# An antibody Fv against engulfment and cell motility protein 2-like

Target, engulfment and cell motility protein 2-like: MPPPPPPPDIVKVAVEWPGANAQLLEFDQKRPLVSIIKEVCDGWSLPNPEYYTLRYADGAQLYITEQTRGDIKNGTILQLAVSPVGLG

Starting Fv, numbered sequentially along each chain: VH: DVQLVESGGGLVQPGGSRKLSCAASGFTFSSYNMHWVRQAPEMGLEWVAYINRAGTDKYYGDTVKGRFTISRDNPKNTLFLQMTSLRSEDTAMYYCAREEFNFDDFNYEIGYWGQGTSVTVSS VL: NIMLTQSPSSLAVSAGERVTMSCKSTQSLTNNVERKNYLAWYQQKPGQSPKLLIYWASTRASGVPDRFTGSGSGTDFTLTINSVQPEDLAVYYCHQNLNLVTFGGGTKLEIK

Computed backbone of the complex, before any changes:
Amino acid sequence: MPPPPPPPDIVKVAVEWPGANAQLLEFDQKRPLVSIIKEVCDGWSLPNPEYYTLRYADGAQLYITEQTRGDIKNGTILQLAVSPVGLG
Amino acid sequence: DVQLVESGGGLVQPGGSRKLSCAASGFTFSSYNMHWVRQAPEMGLEWVAYINRAGTDKYYGDTVKGRFTISRDNPKNTLFLQMTSLRSEDTAMYYCAREEFNFDDFNYEIGYWGQGTSVTVSS
Amino acid sequence: NIMLTQSPSSLAVSAGERVTMSCKSTQSLTNNVERKNYLAWYQQKPGQSPKLLIYWASTRASGVPDRFTGSGSGTDFTLTINSVQPEDLAVYYCHQNLNLVTFGGGTKLEIK
């Protein structure tokens, strides 16, 4: 049985921020998560990207970490959220 | 068929309270962000409130902030708007609306609207 | 908060004429990274719920006739109807969702 193809390095996701729309994000599995979060913040002119994190938009709303990011697929809806630890 | 049915409107005195309901059917309610939008007689549309699919993020228009609370009961497929400290300028048709997501270009829109429930604030 | 001002508040034209209406925002609606304008146009015909016509300033929603054209960027936006039809009798609202949600006051289009 041939090995499964490697997962794509770049997936297309939606990132929601409060107020009823989202950014289309090309989520690059090789970019540091902090860099991706900064890009999202720049799109909404949000200063201090260190105050934010990403989480799934579904009912469980699990936070995205460097360890869990590999589960993100095309069509995933994420939320930009104020970090529970570092709110400024 | 997708249906959104608002209820709970009616006549109320200034300073009073009213809780609106929106019963959803024909779709997976817990997968959709929801809005309330109102329209006074012979007037324009006014966005009132937003709640995300999980019910954890809630936002309000400036004219209602502090007086209205949006909420949802996902197991019961119901959206709510609790209104307090009602004023004459809150008189309007109140629409429950489902946010639509276009997967082709990741755009959200207010794409499905109920028929509305009327609230009249008058002495 | 972001306010939207529409002009004119109303206008009346004959069928077949070209109509232009304006929406101005107090703040830029352009996403700094995506370069998209978070501006939509909704049509509300008498007795009906609003219907999306245009999103991202210039993209027609599915099923919207070619005579509807959205344009503009930043703070200044225009909806144009190139050859007005009798069924275009409606109020037209612009809408932003960059930061929360705001509707403009509407432009009422009447057909003579």

Every structure and every effect described here is a computed prediction, with no laboratory measurement behind it.

## Heavy CDR-H1, heavy CDR-H2 and the light-chain loops

The first variant combines heavy R53L in CDR-H2 with light N97V in CDR-L3, and is predicted to impair binding severely relative to its parent, the starting design. In the parent, heavy R53 forms a salt bridge with target E16 and rests against target A57, while light N97 lies against target A20 and N21. Both become nonpolar, and the complex can no longer be modelled reliably. Loss of the charge pair is a plausible cause, but the two replacements cannot be judged separately here.

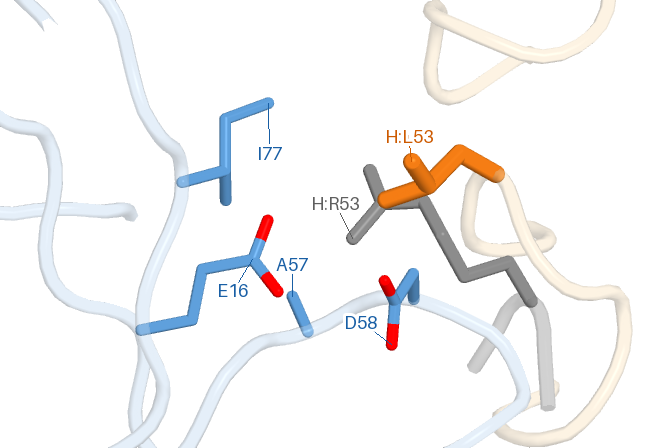
Heavy R53L near target E16, A57, D58 and I77, with the old side chain in gray, the new one in orange and target residues in blue. Dashes in these pictures mark polar contacts in a single prediction; the text counts only contacts that most of the models share.

Light Y38E, in CDR-L1, is computed to be strongly unfavorable. The parent's tyrosine lies against target N21 and hydrogen-bonds to the backbone of target A22. The variant has no dependable modelled arrangement, but glutamate lacks both the ring and the hydroxyl donor, so it probably reproduces neither interaction.

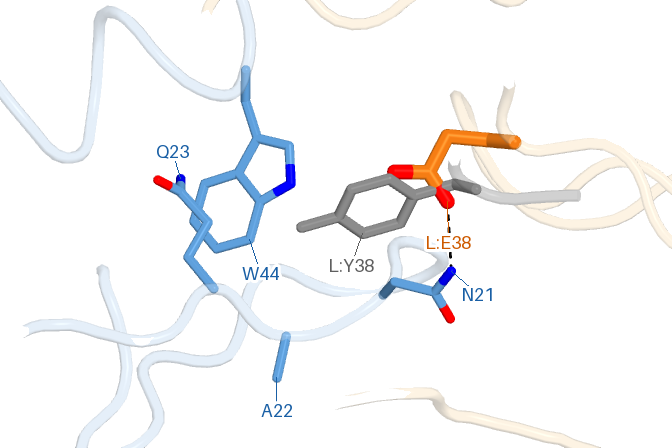
Light Y38E with target N21, A22, Q23 and W44.

With heavy R53S alone, predicted binding is greatly reduced. Serine is short and uncharged, so it cannot keep the salt bridge to target E16, and the placement of the Fv becomes uncertain. This single replacement shows that a change at heavy position 53 is enough for a large predicted loss, and suggests that arginine's reach and positive charge are what the site needs.

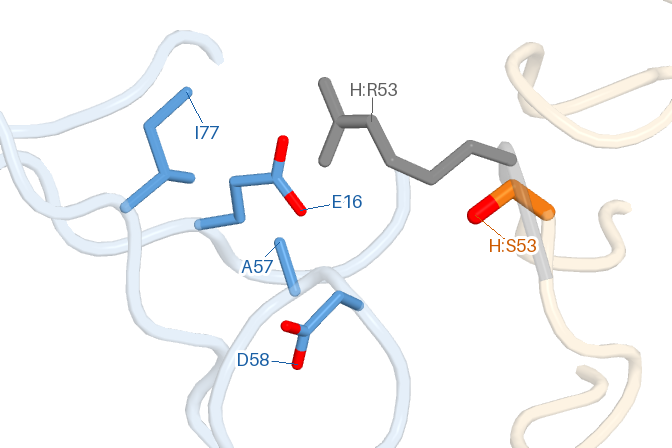
Heavy R53S with target E16, A57, D58 and I77.

Light N31E, in CDR-L1, is expected to hurt considerably. The asparagine sits against target Q23 and G43, hydrogen-bonding to the former and to the backbone of the latter. No reliable complex emerges for the variant. A longer, charged side chain that cannot donate hydrogen bonds presumably fits this small polar site poorly.

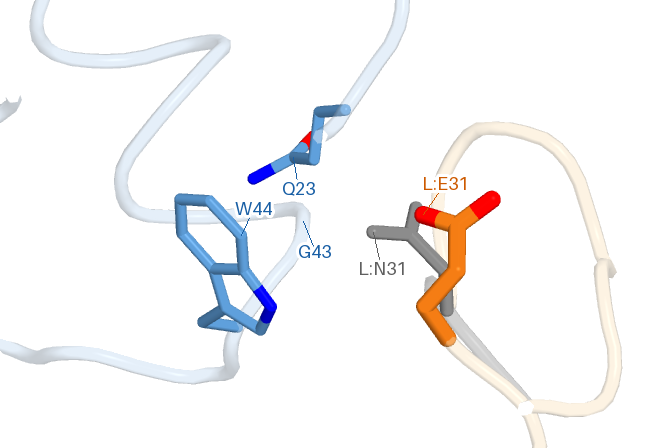
Light N31E beside target Q23, G43 and W44.

Heavy Y59N, in CDR-H2, leaves predicted binding essentially unchanged. The tyrosine ring lies against target P18, whereas asparagine only grazes target P18 and G19. The contact between ring and proline therefore appears to contribute little in this parent. The replacement is not carried forward.

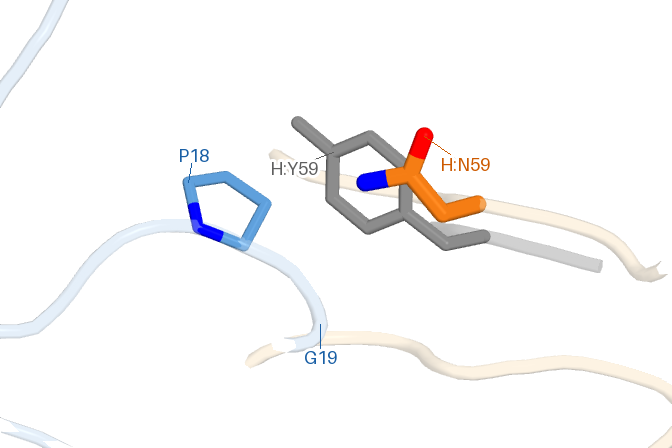
Heavy Y59N beside target P18 and G19.

Heavy N33H, in CDR-H1, is predicted to be very harmful. The asparagine hydrogen-bonds to target E16, the same glutamate that pairs with heavy R53. Histidine can also donate a hydrogen bond, but its bulkier ring may not fit the same geometry. The variant's structure is too uncertain to confirm this.

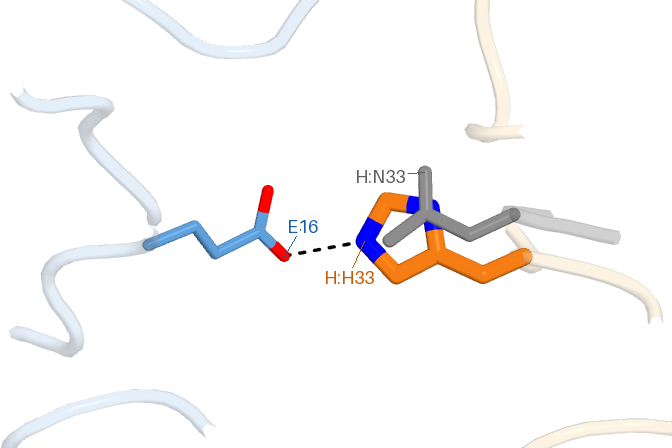
Heavy N33H with target E16.

The pairing of heavy A54G in CDR-H2 with light V33A in CDR-L1 is computed to be unfavorable. In the parent, heavy A54 touches target Q61, and light V33 leans on the target helix at D42 and G43. Both replacements remove nonpolar surface, and glycine may also loosen its loop. Either could be responsible, and the variant gives no trustworthy structure to inspect.

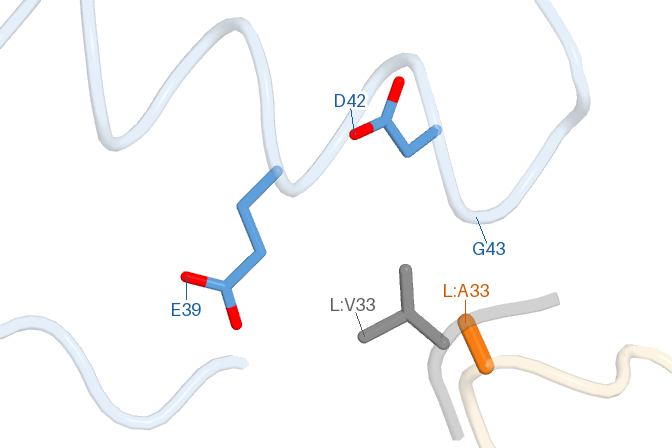
Light V33A with target E39, D42 and G43.

Heavy N33D together with heavy R53Y is predicted to impair binding greatly. Both parent residues engage target E16, by a hydrogen bond and a salt bridge respectively. The variant removes a positive charge and adds a negative one near this glutamate, which would plausibly turn attraction into repulsion. Its position on the target is unresolved, as is the share of each replacement in the loss.

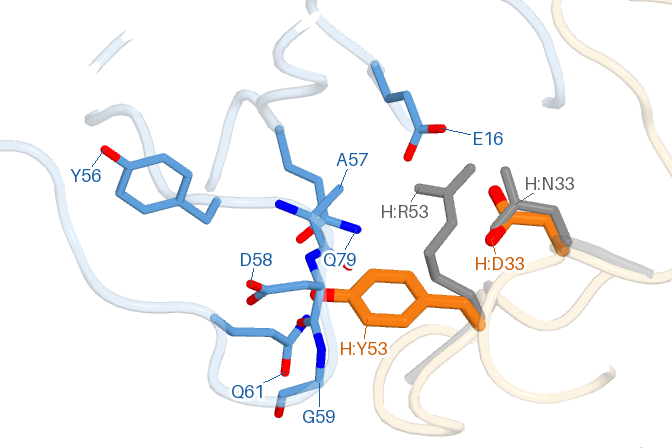
Heavy R53Y and heavy N33D, with the variant laid onto the parent's pose, near target E16, A57, D58 and Q61.

## Heavy CDR-H3 and the light chain along the target strands and loop

Predicted binding is sharply reduced by heavy F103I in CDR-H3 combined with light E34D in CDR-L1. Heavy F103 makes only glancing contact with target G75 in this parent, while light E34 rests on target Q23 and hydrogen-bonds to the backbone of target L24. Aspartate keeps the charge but may be too short to keep that bond. With no dependable model of the variant, however, loss of the aromatic ring remains a possible cause too.

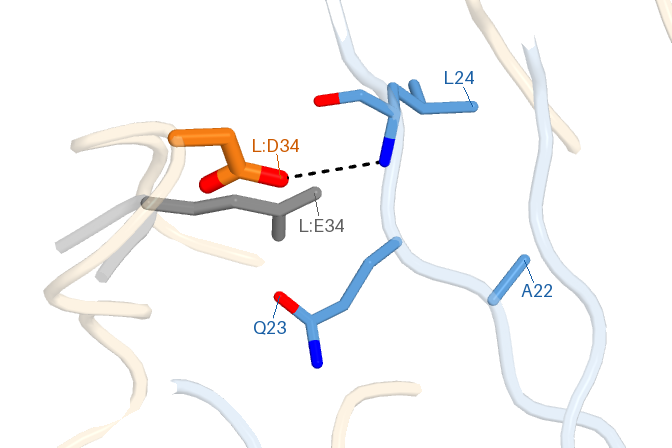
Light E34D with target A22, Q23 and L24.

Heavy Y108K, in CDR-H3, is predicted to improve binding. The tyrosine lies against target E16, N21 and A22, with a hydrogen bond to E16 and a backbone hydrogen bond to N21. Lysine keeps the packing and the backbone bond, and now forms a salt bridge with target E16. Better charge complementarity likely outweighs the loss of packing between heavy T56 and target Q61. This variant becomes the parent.

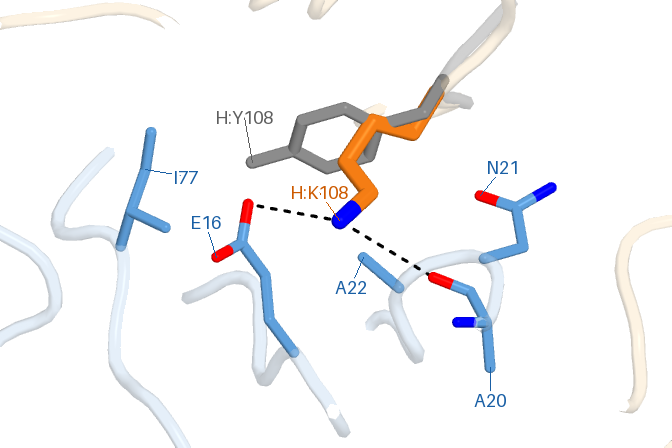
Heavy Y108K with target E16, A20, N21, A22 and I77.

Light L100S, in CDR-L3, is computed to be highly unfavorable against the new parent. Leucine only brushes target G19, and serine likewise brushes target G19 and A20, so the local contacts do not explain the result. Elsewhere, heavy N33 loses its hydrogen bond to target E16 and heavy A54 leaves target Q61. New polar contacts, including a salt bridge from heavy R53 to target D58, apparently do not compensate. The leucine may act indirectly by supporting neighboring loops.

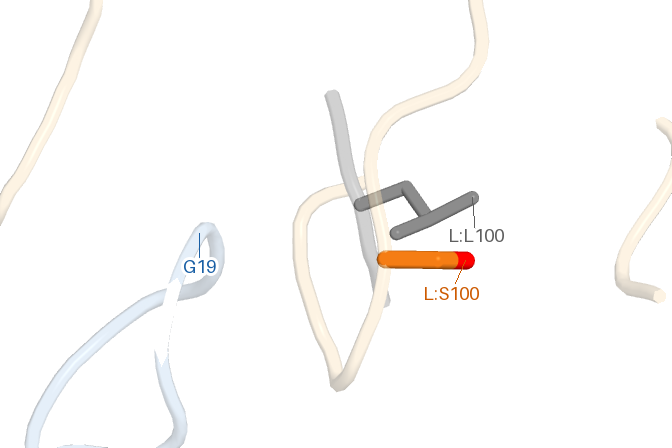
Light L100S beside target G19.

Heavy F106L with heavy K108I, both in CDR-H3, is expected to help. The Fv shifts on the target. Where heavy F106 covers target K12, V13, A14 and L24, leucine meets target K12, L24 and L25. Heavy I108 gives up the lysine's bonds to target E16 and N21 and settles against target A22 and L24, so that salt bridge is dispensable in this arrangement.

Heavy F101 also gains contact with target A22, and heavy Y59 now lies against target G19 and hydrogen-bonds to its backbone. In exchange, heavy A54 and T56 lose their contacts with target Q61, and heavy D57 loses its salt bridge to target R55. The gain may come from a better nonpolar fit around target A22 and L24, although neither replacement can be credited alone. Both are carried into the new parent.

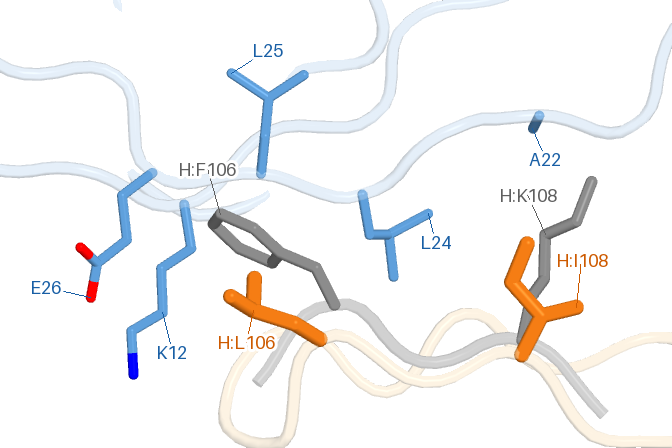
Heavy F106L and heavy K108I, with the old binder laid onto the new pose, near target K12, A22, L24, L25 and E26.

## Heavy CDR-H3 around target K12 and L24

Heavy L106I is predicted to be harmful. Leucine contacts target K12, L24 and L25, whereas isoleucine meets target A22, Q23 and L24 as the Fv moves again. Heavy A54 and T56 recover their contacts with target Q61, but heavy Y59 leaves target G19 and heavy F101 leaves target L24. Because the two side chains are isomers, shape is the likely cause: branching next to the backbone may seat the loop differently.

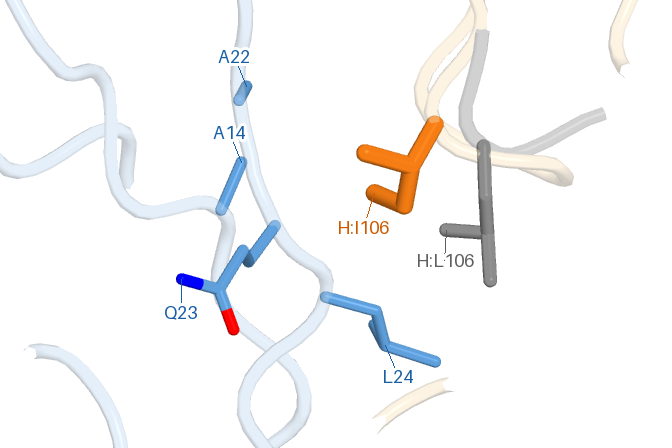
Heavy L106I, with the old binder laid onto the new pose, near target A14, A22, Q23 and L24.

When heavy Y59N is combined with heavy L106R, predicted binding is greatly reduced. Asparagine loses the tyrosine's hold on target G19 and only skims target P18, while arginine retains just target L24 among the leucine's partners. The Fv shifts, restoring the salt bridge from heavy D57 to target R55 but breaking the backbone hydrogen bond from heavy D104 to target K12. Heavy F101 and I108 also lose some packing. Arginine may be ill suited to a nonpolar patch beside target K12. Heavy Y59N may contribute as well, since its earlier neutral result comes from a parent without the bond to target G19.

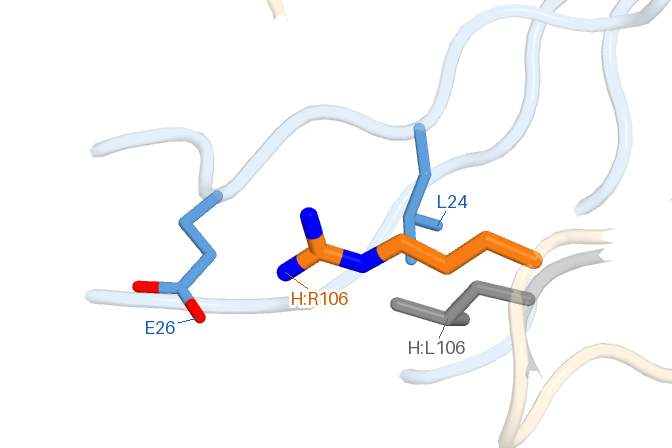
Heavy L106R, with the old binder laid onto the new pose, near target L24 and E26.

Heavy F103Y is expected to hurt badly. Although peripheral in the starting design, this phenylalanine now nestles among target K12, V13, A14, L24 and G75. Tyrosine adds only a hydroxyl, yet the Fv can no longer be placed with confidence. The site probably lacks either room or a polar partner for that group.

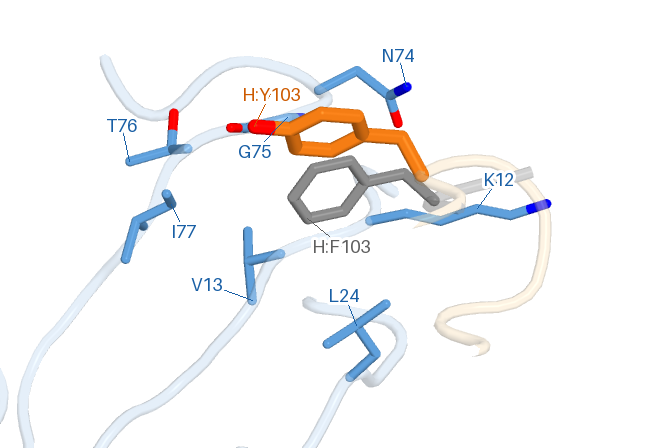
Heavy F103Y, with the variant laid onto the parent's pose, near target K12, V13, L24 and G75.

Heavy F103S is computed to be strongly unfavorable. Serine is too small to span the surface that the ring covers between target K12, L24 and G75, and no reliable complex results. Together with the tyrosine variant, this suggests that the site needs a large side chain without a polar tip.

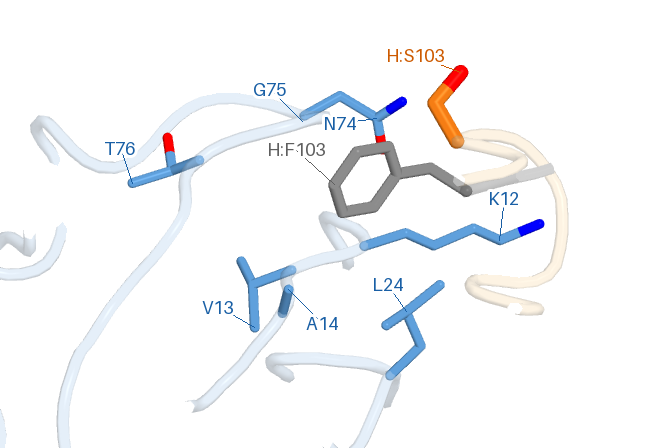
Heavy F103S, with the variant laid onto the parent's pose, near target K12, V13, A14, L24 and G75.

## The interface as a whole

The best design carries heavy F106L and heavy Y108I, the latter reached by way of lysine, with the light chain unchanged. Its predicted binding is much improved over the start, and its interface is modelled with moderate confidence.

Final Fv: VH: DVQLVESGGGLVQPGGSRKLSCAASGFTFSSYNMHWVRQAPEMGLEWVAYINRAGTDKYYGDTVKGRFTISRDNPKNTLFLQMTSLRSEDTAMYYCAREEFNFDDLNIEIGYWGQGTSVTVSS VL: NIMLTQSPSSLAVSAGERVTMSCKSTQSLTNNVERKNYLAWYQQKPGQSPKLLIYWASTRASGVPDRFTGSGSGTDFTLTINSVQPEDLAVYYCHQNLNLVTFGGGTKLEIK

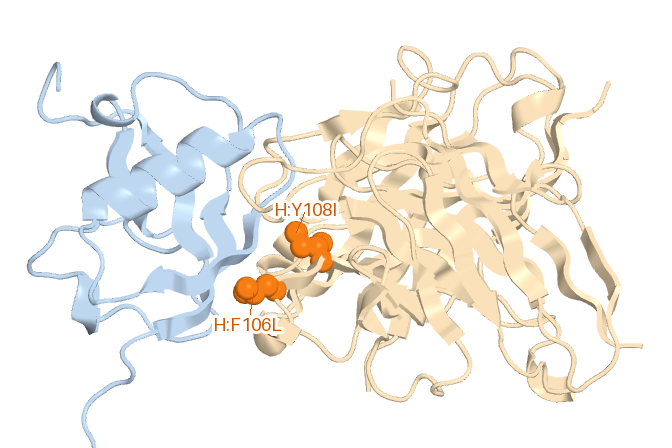
The whole final complex, with the target in pale blue, the binder in pale orange and the side chains that differ from the start as orange spheres.

The predictions favor a nonpolar CDR-H3 face, made of heavy F101, F103, L106 and I108, over the target surface around A14, A22 and L24. A backbone hydrogen bond from heavy D104 to target K12 accompanies it. Shape appears to matter: phenylalanine is preferred to tyrosine or serine at heavy 103, and leucine to isoleucine at heavy 106. At heavy 108, lysine is preferred to tyrosine, and isoleucine paired with heavy L106 does better still.

Beside this patch, the predictions favor a long, positive side chain, heavy R53, against target E16. The target loop at G19 and N21 is held through backbone hydrogen bonds involving heavy Y59, light N97 and light L100. They also favor keeping heavy N33, light N31 and light Y38, although these are tested only in the starting arrangement and are not prominent in the final interface.

The changes to avoid, by these predictions, are removing the charge at heavy 53, placing glutamate at light 31 or 38, adding polar groups at heavy 103, and exchanging light L100 for a small polar residue merely because its side chain makes little contact.